The starting design is a 72-residue minibinder with three helices, aimed at a DUF6362 domain-containing protein from Alphaproteobacteria. Its second helix is rich in aromatic and other hydrophobic residues, while its first and third are heavily charged. It has no reliably predicted position on the target. All structures and outcomes described here come from computation, and none has been measured experimentally.

Target sequence: METSVPDQILARLTEAVEVIAVTGKGDGPRAVLASWPECQGKIARRRRTYPPRAISRAEEAITWFSLIEDPDARRALQFEVMCKAGGGKFSRICEKYGWKRSTVTSRNKAVLRRLAKRLGEESPVDH

Starting binder sequence: QEENKELQKEIEELIEELEKEAKKKTDDFEKFFIYMPIYWLKRILKQETYSSKKLRRRIKKFKEAIEVIKKQ

In silico complex, binder last:
Amino acid sequence: METSVPDQILARLTEAVEVIAVTGKGDGPRAVLASWPECQGKIARRRRTYPPRAISRAEEAITWFSLIEDPDARRALQFEVMCKAGGGKFSRICEKYGWKRSTVTSRNKAVLRRLAKRLGEESPVDH
Amino acid sequence: QEENKELQKEIEELIEELEKEAKKKTDDFEKFFIYMPIYWLKRILKQETYSSKKLRRRIKKFKEAIEVIKKQ
Repeated sequence: METSVPDQILARLTEAVEVIAVTGKGDGPRAVLASWPECQGKIARRRRTYPPRAISRAEEAITWFSLIEDPDARRALQFEVMCKAGGGKFSRICEKYGWKRSTVTSRNKAVLRRLAKRLGEESPVDH
Repeated sequence: QEENKELQKEIEELIEELEKEAKKKTDDFEKFFIYMPIYWLKRILKQETYSSKKLRRRIKKFKEAIEVIKKQ
């Protein structure tokens, strides 16, 4: 089964958050993630370390959120990514903020398609 | 050698600017996504052998991201 380019973008963003949640030290990234328990689930079962290639992929992907100019769309996608990375349920975030899950999920997919198009024009895919 | 010192100073200035922007945010979620580039920039500072076109391109991308963050 081949993964679509937007699904590949989502996986890269999810990996970036996972890497930071595991490798981050001190109060910064982990303390912020702890403030959003709805996004957490089975984080303890993820790797404690990551190979250099995963770290390099995360380094590139963390700048991609800035390509989303609409702050509401950016925030909604960031929550979905954080839930995927933490193993939580995005529906719990939607309930918390009064969002219709199907509407937000569809918008997030559209955002991912726009990101994929823009990245294909600006950055070569690492091979 | 002097090029690496200029890059290091530029990275330090980016970190300071990002930390300033993080202080302005009241939302911990928004702070988290500013901390992501801070984390990576600090890693680059610890690796003094970073000197390439790829590193300069990434610094340029971080500068562009900062401008988006400032507009929020």

## Round 1: Y35F

Y35F removes the hydroxyl from a tyrosine in the binder's second helix. With the starting complex so uncertain, no target partner can be assigned to Y35.

Predicted binding is essentially unchanged, and the starting design remains the baseline. The variant also lacks a dependable placement, so this round says little about what position 35 prefers.

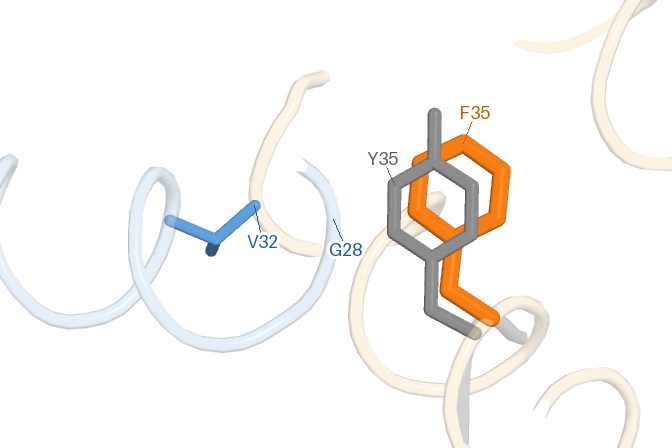
Y35F near target G28 and V32, with the old side chain in gray, the new one in orange and target residues in blue. Here and below, any dashes link polar atoms that lie close in one sampled model; a bond that most other predictions lack is treated as absent in the text.

## Round 2: A65P

A65P puts a proline into the binder's third helix, replacing an alanine whose contacts are likewise undefined.

Predicted affinity increases, and A65P enters the baseline. The binder now has a defined position, with P65 resting against target T63 and S66 and the second helix lying across a hydrophobic patch around target I20 and I62. Proline lacks a backbone amide hydrogen and often bends a helix, so it may favor a shape that docks more readily. Its local contacts alone do not explain why the whole complex settles.

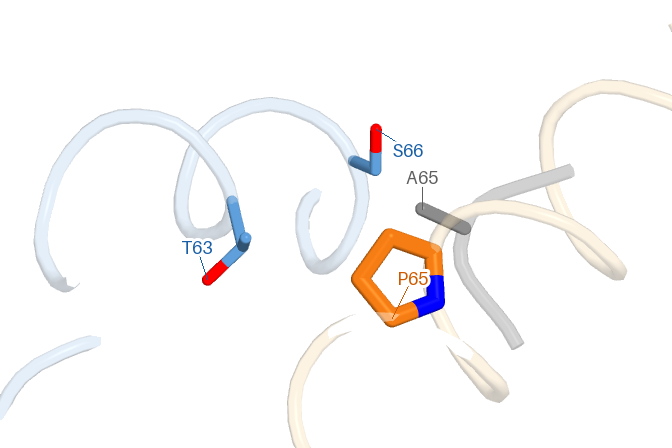
A65P with target T63 and S66.

## Round 3: W40F

W40F reduces the size of an aromatic residue in the second helix. The tryptophan sits among target V19, I20, I55, A58, E59 and I62.

Predicted binding is stronger, so the substitution is kept. F40 loses touch with target V19 but retains the other partners. This largely nonpolar hollow probably accommodates a phenyl ring more comfortably than the larger indole, whose NH would also need a partner if buried.

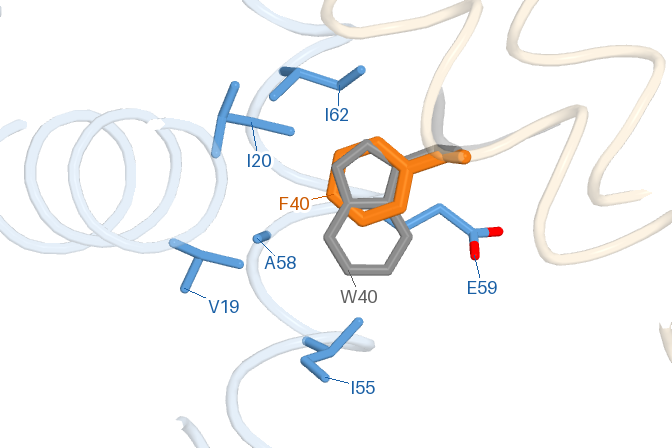
W40F among target V19, I20, I55, A58, E59 and I62.

## Round 4: M36Y/Y39I

M36Y/Y39I changes two residues a turn apart in the second helix. Binder M36 lies against target A16, V17, I20 and I62. Binder Y39 covers target I20, T23 and G24 and forms a hydrogen bond with T23.

Predicted affinity decreases sharply, and the baseline stands. The binder can no longer be placed with confidence. A rigid tyrosine may fit poorly where a flexible methionine lay, and isoleucine has neither the reach nor the hydroxyl of Y39. Either substitution, or both, could be responsible.

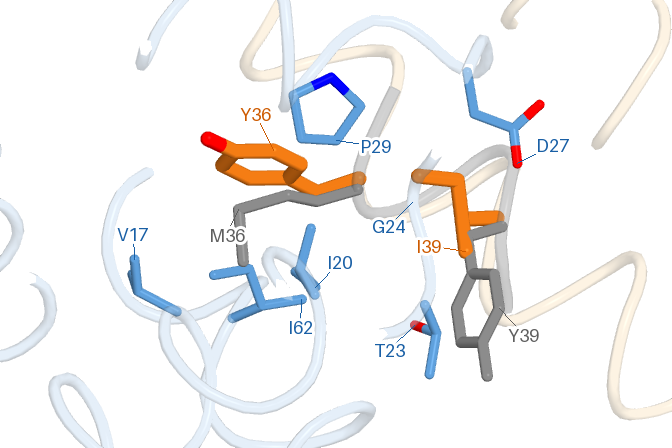
M36Y/Y39I with target V17, I20, T23, G24, D27, P29 and I62.

## Round 5: F33N/M36E/Y39L

F33N/M36E/Y39L alters three successive turns of the same helix. Binder F33 contacts target F65 and Q78, while M36 and Y39 hold their places on either side of target I20.

Predicted binding is much weaker, and the variant is dropped. Again no reliable arrangement emerges. Asparagine and glutamate bring polar and charged groups to a hydrophobic surface, where shedding water is likely to be costly, and leucine cannot make the hydrogen bond to target T23. This round and the previous one suggest that the stretch matters, though neither isolates a single position.

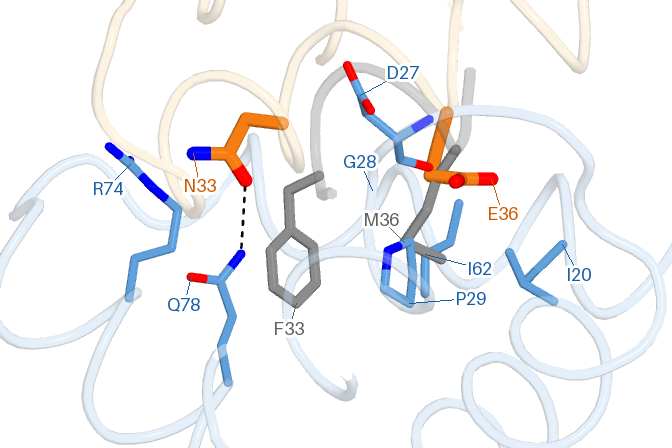
M36E and F33N with target I20, D27, G28, P29, I62, R74 and Q78.

## Round 6: F32K

F32K exchanges an aromatic ring for a long, positively charged side chain early in the second helix. The phenylalanine touches target V17, I20, G28, P29, V32 and M82.

Predicted affinity increases, and K32 is carried forward. The lysine has a smaller footprint, lying along target A31 and V32, but its neighbors adjust. Binder F33 and M36 now reach target V32, and binder E30 forms a salt bridge with target R75, while binder P37 loses contact with target I62. The ring may have been crowding this end of the helix. Lysine can offer its hydrocarbon stem to the surface while leaving its charge in water.

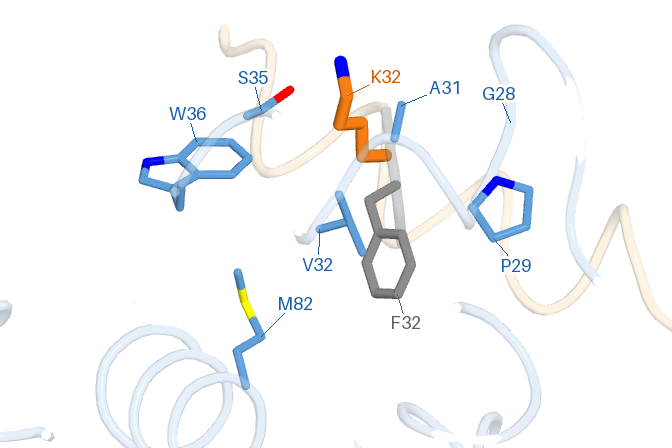
F32K with target G28, P29, A31, V32, S35, W36 and M82.

## Round 7: D27N/I44V/R58L

D27N/I44V/R58L spans three parts of the binder. D27, in the loop before the second helix, forms a salt bridge with target R75. I44, in the second helix, leans on target E59, and binder R58, in the third, pairs with the charge of that same glutamate.

Predicted affinity falls steeply, leaving the baseline as it was. The complex loses its defined placement. Neither asparagine nor leucine can form a salt bridge, so the likeliest cause is the loss of charge pairs on opposite sides of the hydrophobic patch. A contribution from the shorter valine cannot be excluded.

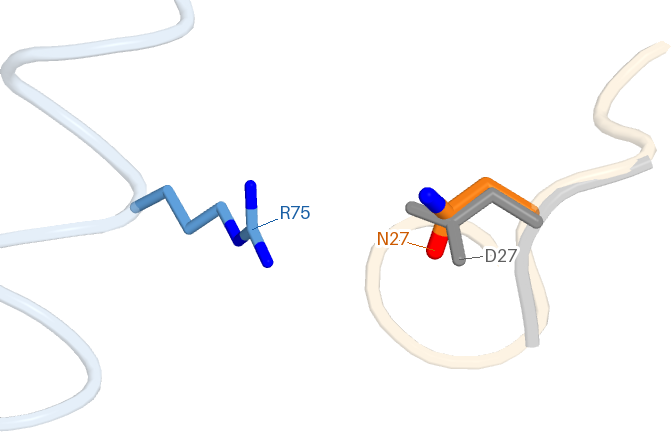
D27N with target R75.

## Round 8: R43Y

R43Y replaces an arginine late in the second helix, where it rests on target I55.

Predicted binding is far weaker, and R43 stays. Y43 still contacts target I55, so the contacts do not account for the decline. A flexible, charged side chain may simply suit this edge of the interface better than a stiff ring.

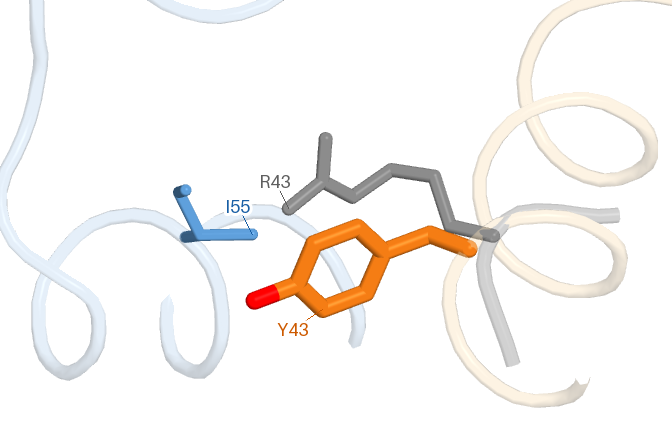
R43Y with target I55.

## Round 9: Y35L/I44L

Y35L/I44L places leucine at two positions in the second helix. Binder Y35 only grazes target P29, and I44 lies against target E59.

Predicted binding strengthens, and both leucines join the baseline. L35 makes firmer contact with target P29, whereas L44 draws back from E59. Binder F40 picks up target V19 and I55. In exchange, binder E30 loses its salt bridge with target R75, and binder Y39 loses both its contact with target P29 and a hydrogen bond to the backbone of T23. Leucine favors helices and may let this one sit more snugly, but the benefit cannot be assigned to either substitution alone.

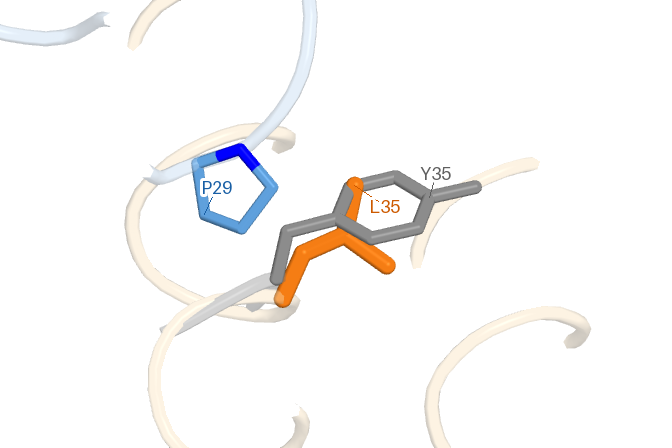
Y35L with target P29.

## Round 10: E64R

E64R reverses a charge in the third helix. Binder E64 forms a salt bridge with target R118 but also lies near the like charge of target E122.

Predicted affinity is about the same, and the baseline keeps E64. R64 pairs with target E122 and touches L67, but now has R118 as a like-charged neighbor. Binder M36 also loses contact with target P29. With both charges present on the target, the reversal appears to trade one mix of attraction and repulsion for another.

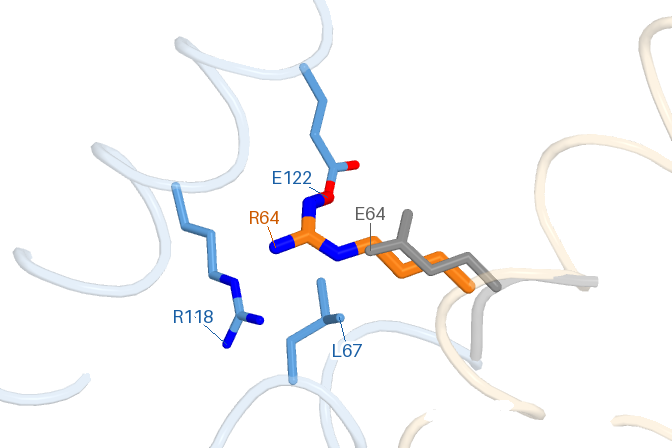
E64R with target L67, R118 and E122.

## Round 11: I38A/P65A/V68E

I38A/P65A/V68E shortens a side chain in the second helix and changes two in the third, returning position 65 to alanine. Binder I38 has no consistent target partner, P65 touches target T63, and V68 just brushes target S66.

Predicted affinity increases, and all three substitutions are adopted. E68 lies along target S66 and L67 and forms a salt bridge with R118. A65 keeps the contact with target T63, and A38 makes no steady contact. Elsewhere, binder F29 gains target V32 and binder Q72 gains a hydrogen bond to target R74. Binder M36 loses target V32, F40 loses target V19, and K61 loses its salt bridge with target E60.

The new charge pair is a plausible source of the gain, and the alanines may steady their helices, but these effects cannot be separated. The proline that helped in round 2 is evidently dispensable in this background.

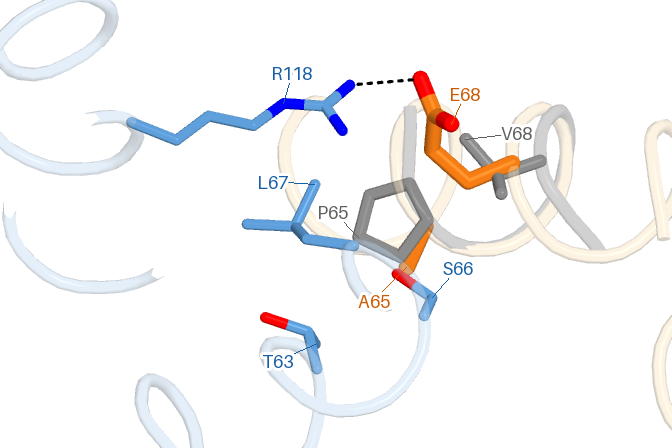
V68E and P65A with target T63, S66, L67 and R118.

## Round 12: E2K/K54R/I59V

E2K/K54R/I59V reverses a charge in the binder's first helix and makes two conservative changes in its third. None of the original residues is in steady contact with the target.

Predicted binding shows no clear change, so the baseline is retained. The replacements do not engage the target either, which probably explains their lack of effect.

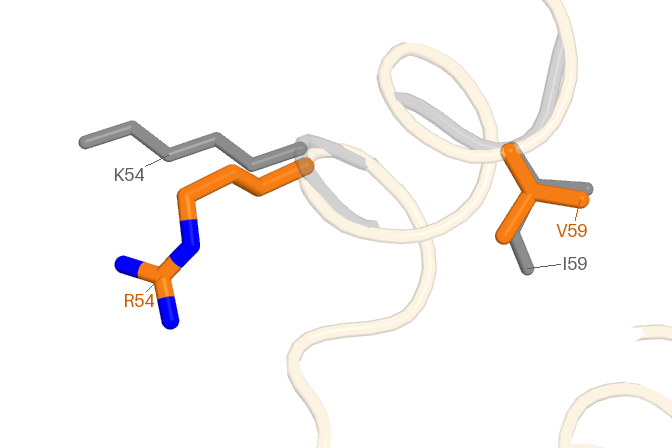
K54R and I59V, with no target residue near enough to be drawn.

## Round 13: K54R/E64R

K54R/E64R introduces two arginines into the third helix. In the current baseline, neither K54 nor E64 has a lasting target contact.

Predicted affinity holds level, and neither substitution is kept. R54 remains uninvolved, while R64 touches target L67 and forms a salt bridge with E122. Binder F40 regains target V19, and binder K61 pairs again with target E60. These salt bridges are at the rim, where competition from water may leave them with little net value.

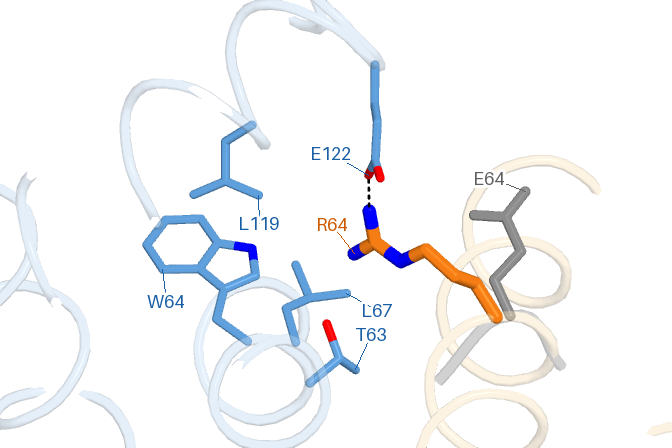
E64R with target T63, W64, L67, L119 and E122.

## Round 14: A22S/E64R

A22S/E64R combines the charge reversal at position 64 with a small polar substitution in the first helix. Neither binder A22 nor E64 consistently touches the target.

Once more, predicted binding is comparable and the baseline does not move. S22 finds no partner, and R64 again meets target L67 and E122. The salt bridge between binder K61 and target E60 returns, and binder D28 touches target W36. Position 64 seems to tolerate either charge.

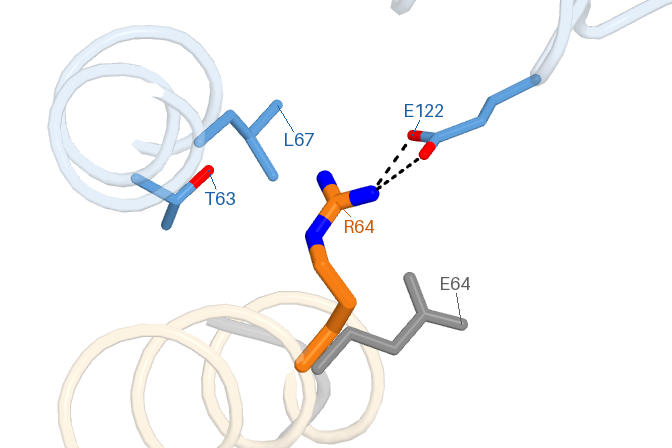
E64R with target T63, L67 and E122.

## Round 15: F33W

F33W enlarges an aromatic residue in the second helix that sits against target F65, Q78 and M82.

Predicted affinity decreases, and F33 is retained. W33 keeps those partners and adds target V17, but the surrounding contacts shift. Binder K32 gains a hydrogen bond to target S35 and loses A31. Binder M36 moves from target P29 to V32, while binder Y39 gains target P29 and binder F29 loses target V32. The indole probably takes up enough extra room to disturb its neighbors. As at position 40, the predictions prefer phenylalanine to tryptophan.

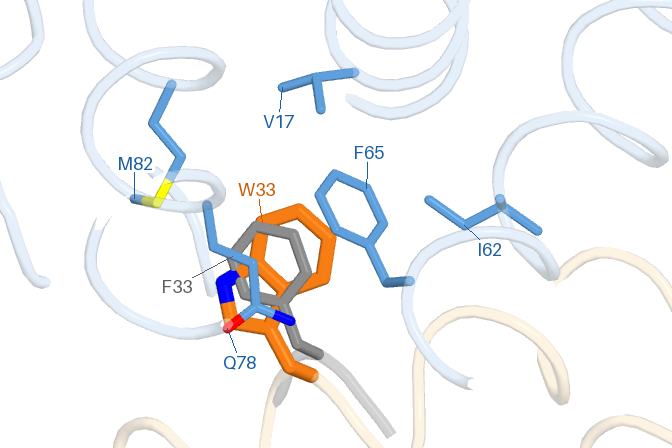
F33W with target V17, I62, F65, Q78 and M82.

## Round 16: R43Y

R43Y is applied to the current baseline, in which the arginine still lies against target I55.

Predicted binding is weaker, though by less than in round 8, and the substitution is discarded. Y43 keeps the contact with target I55. One turn away, binder Y39 gives up its packing and hydrogen bond with target T23 and shifts toward G28 and P29. Binder M36 gains target V32 as binder F29 loses it. The new ring may displace Y39, although that shift is seen only in this background and may not explain the earlier decline.

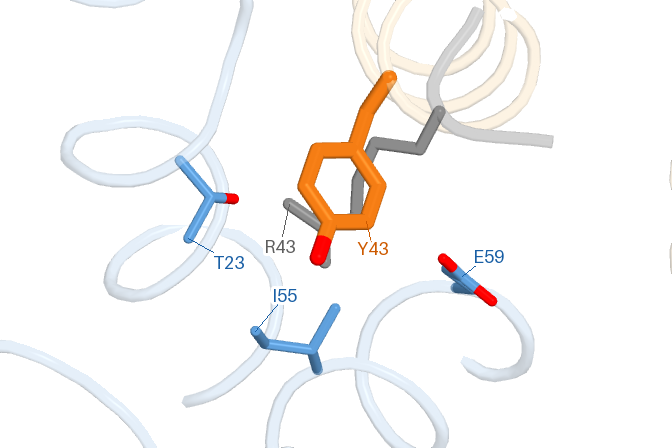
R43Y with target T23, I55 and E59.

## The final design

The best design is the baseline from round 11. It differs from the start by F32K/Y35L/I38A/W40F/I44L/V68E, with position 65 back at alanine. Its predicted binding is much stronger than that of the starting design, and its interface is modelled with confidence.

Final binder sequence: QEENKELQKEIEELIEELEKEAKKKTDDFEKKFILMPAYFLKRLLKQETYSSKKLRRRIKKFKEAIEEIKKQ

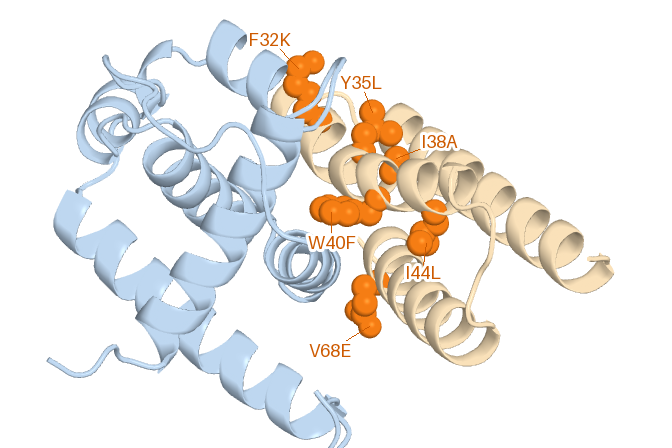
The final complex, with the target in pale blue, the binder in pale orange and the side chains that differ from the start as orange spheres.

## What this target wants from a binder

The predictions favor a helix that presents well-sized hydrophobic side chains along one face. Binder F29 contacts target V32, W36, R75, Q78, F79 and M82, and binder F33 lies against target F65, Q78 and M82. Binder M36 and P37 cover target I62, with M36 also reaching I20 and P29. Binder F40 fills the hollow bounded by target I20, A58, E59 and I62, and binder Y39 combines packing with a hydrogen bond to target T23. Phenylalanine is favored over tryptophan at 33 and 40. The case for methionine at 36 and tyrosine at 39 rests on combined substitutions, and F29 and P37 are never varied.

Around this core, the predictions favor flexible, charged residues at binder positions 32 and 43, lysine and arginine respectively, over the aromatic rings tried there. The best design also matches the target's surrounding charges: binder D27 with target R75, binder E30 with target R74, binder R58 with target E59, and binder E68 with target R118. Binder F62, A65 and I69 extend the packing along target E59, T63 and S66, and binder Q72 adds hydrogen bonds to target R74 and the backbone of S66.

The predictions argue against enlarging F33, making the hydrophobic face polar, or removing the charges at binder positions 27 and 58 together. Reversing the charge at 64 and altering residues away from the interface bring no clear predicted gain.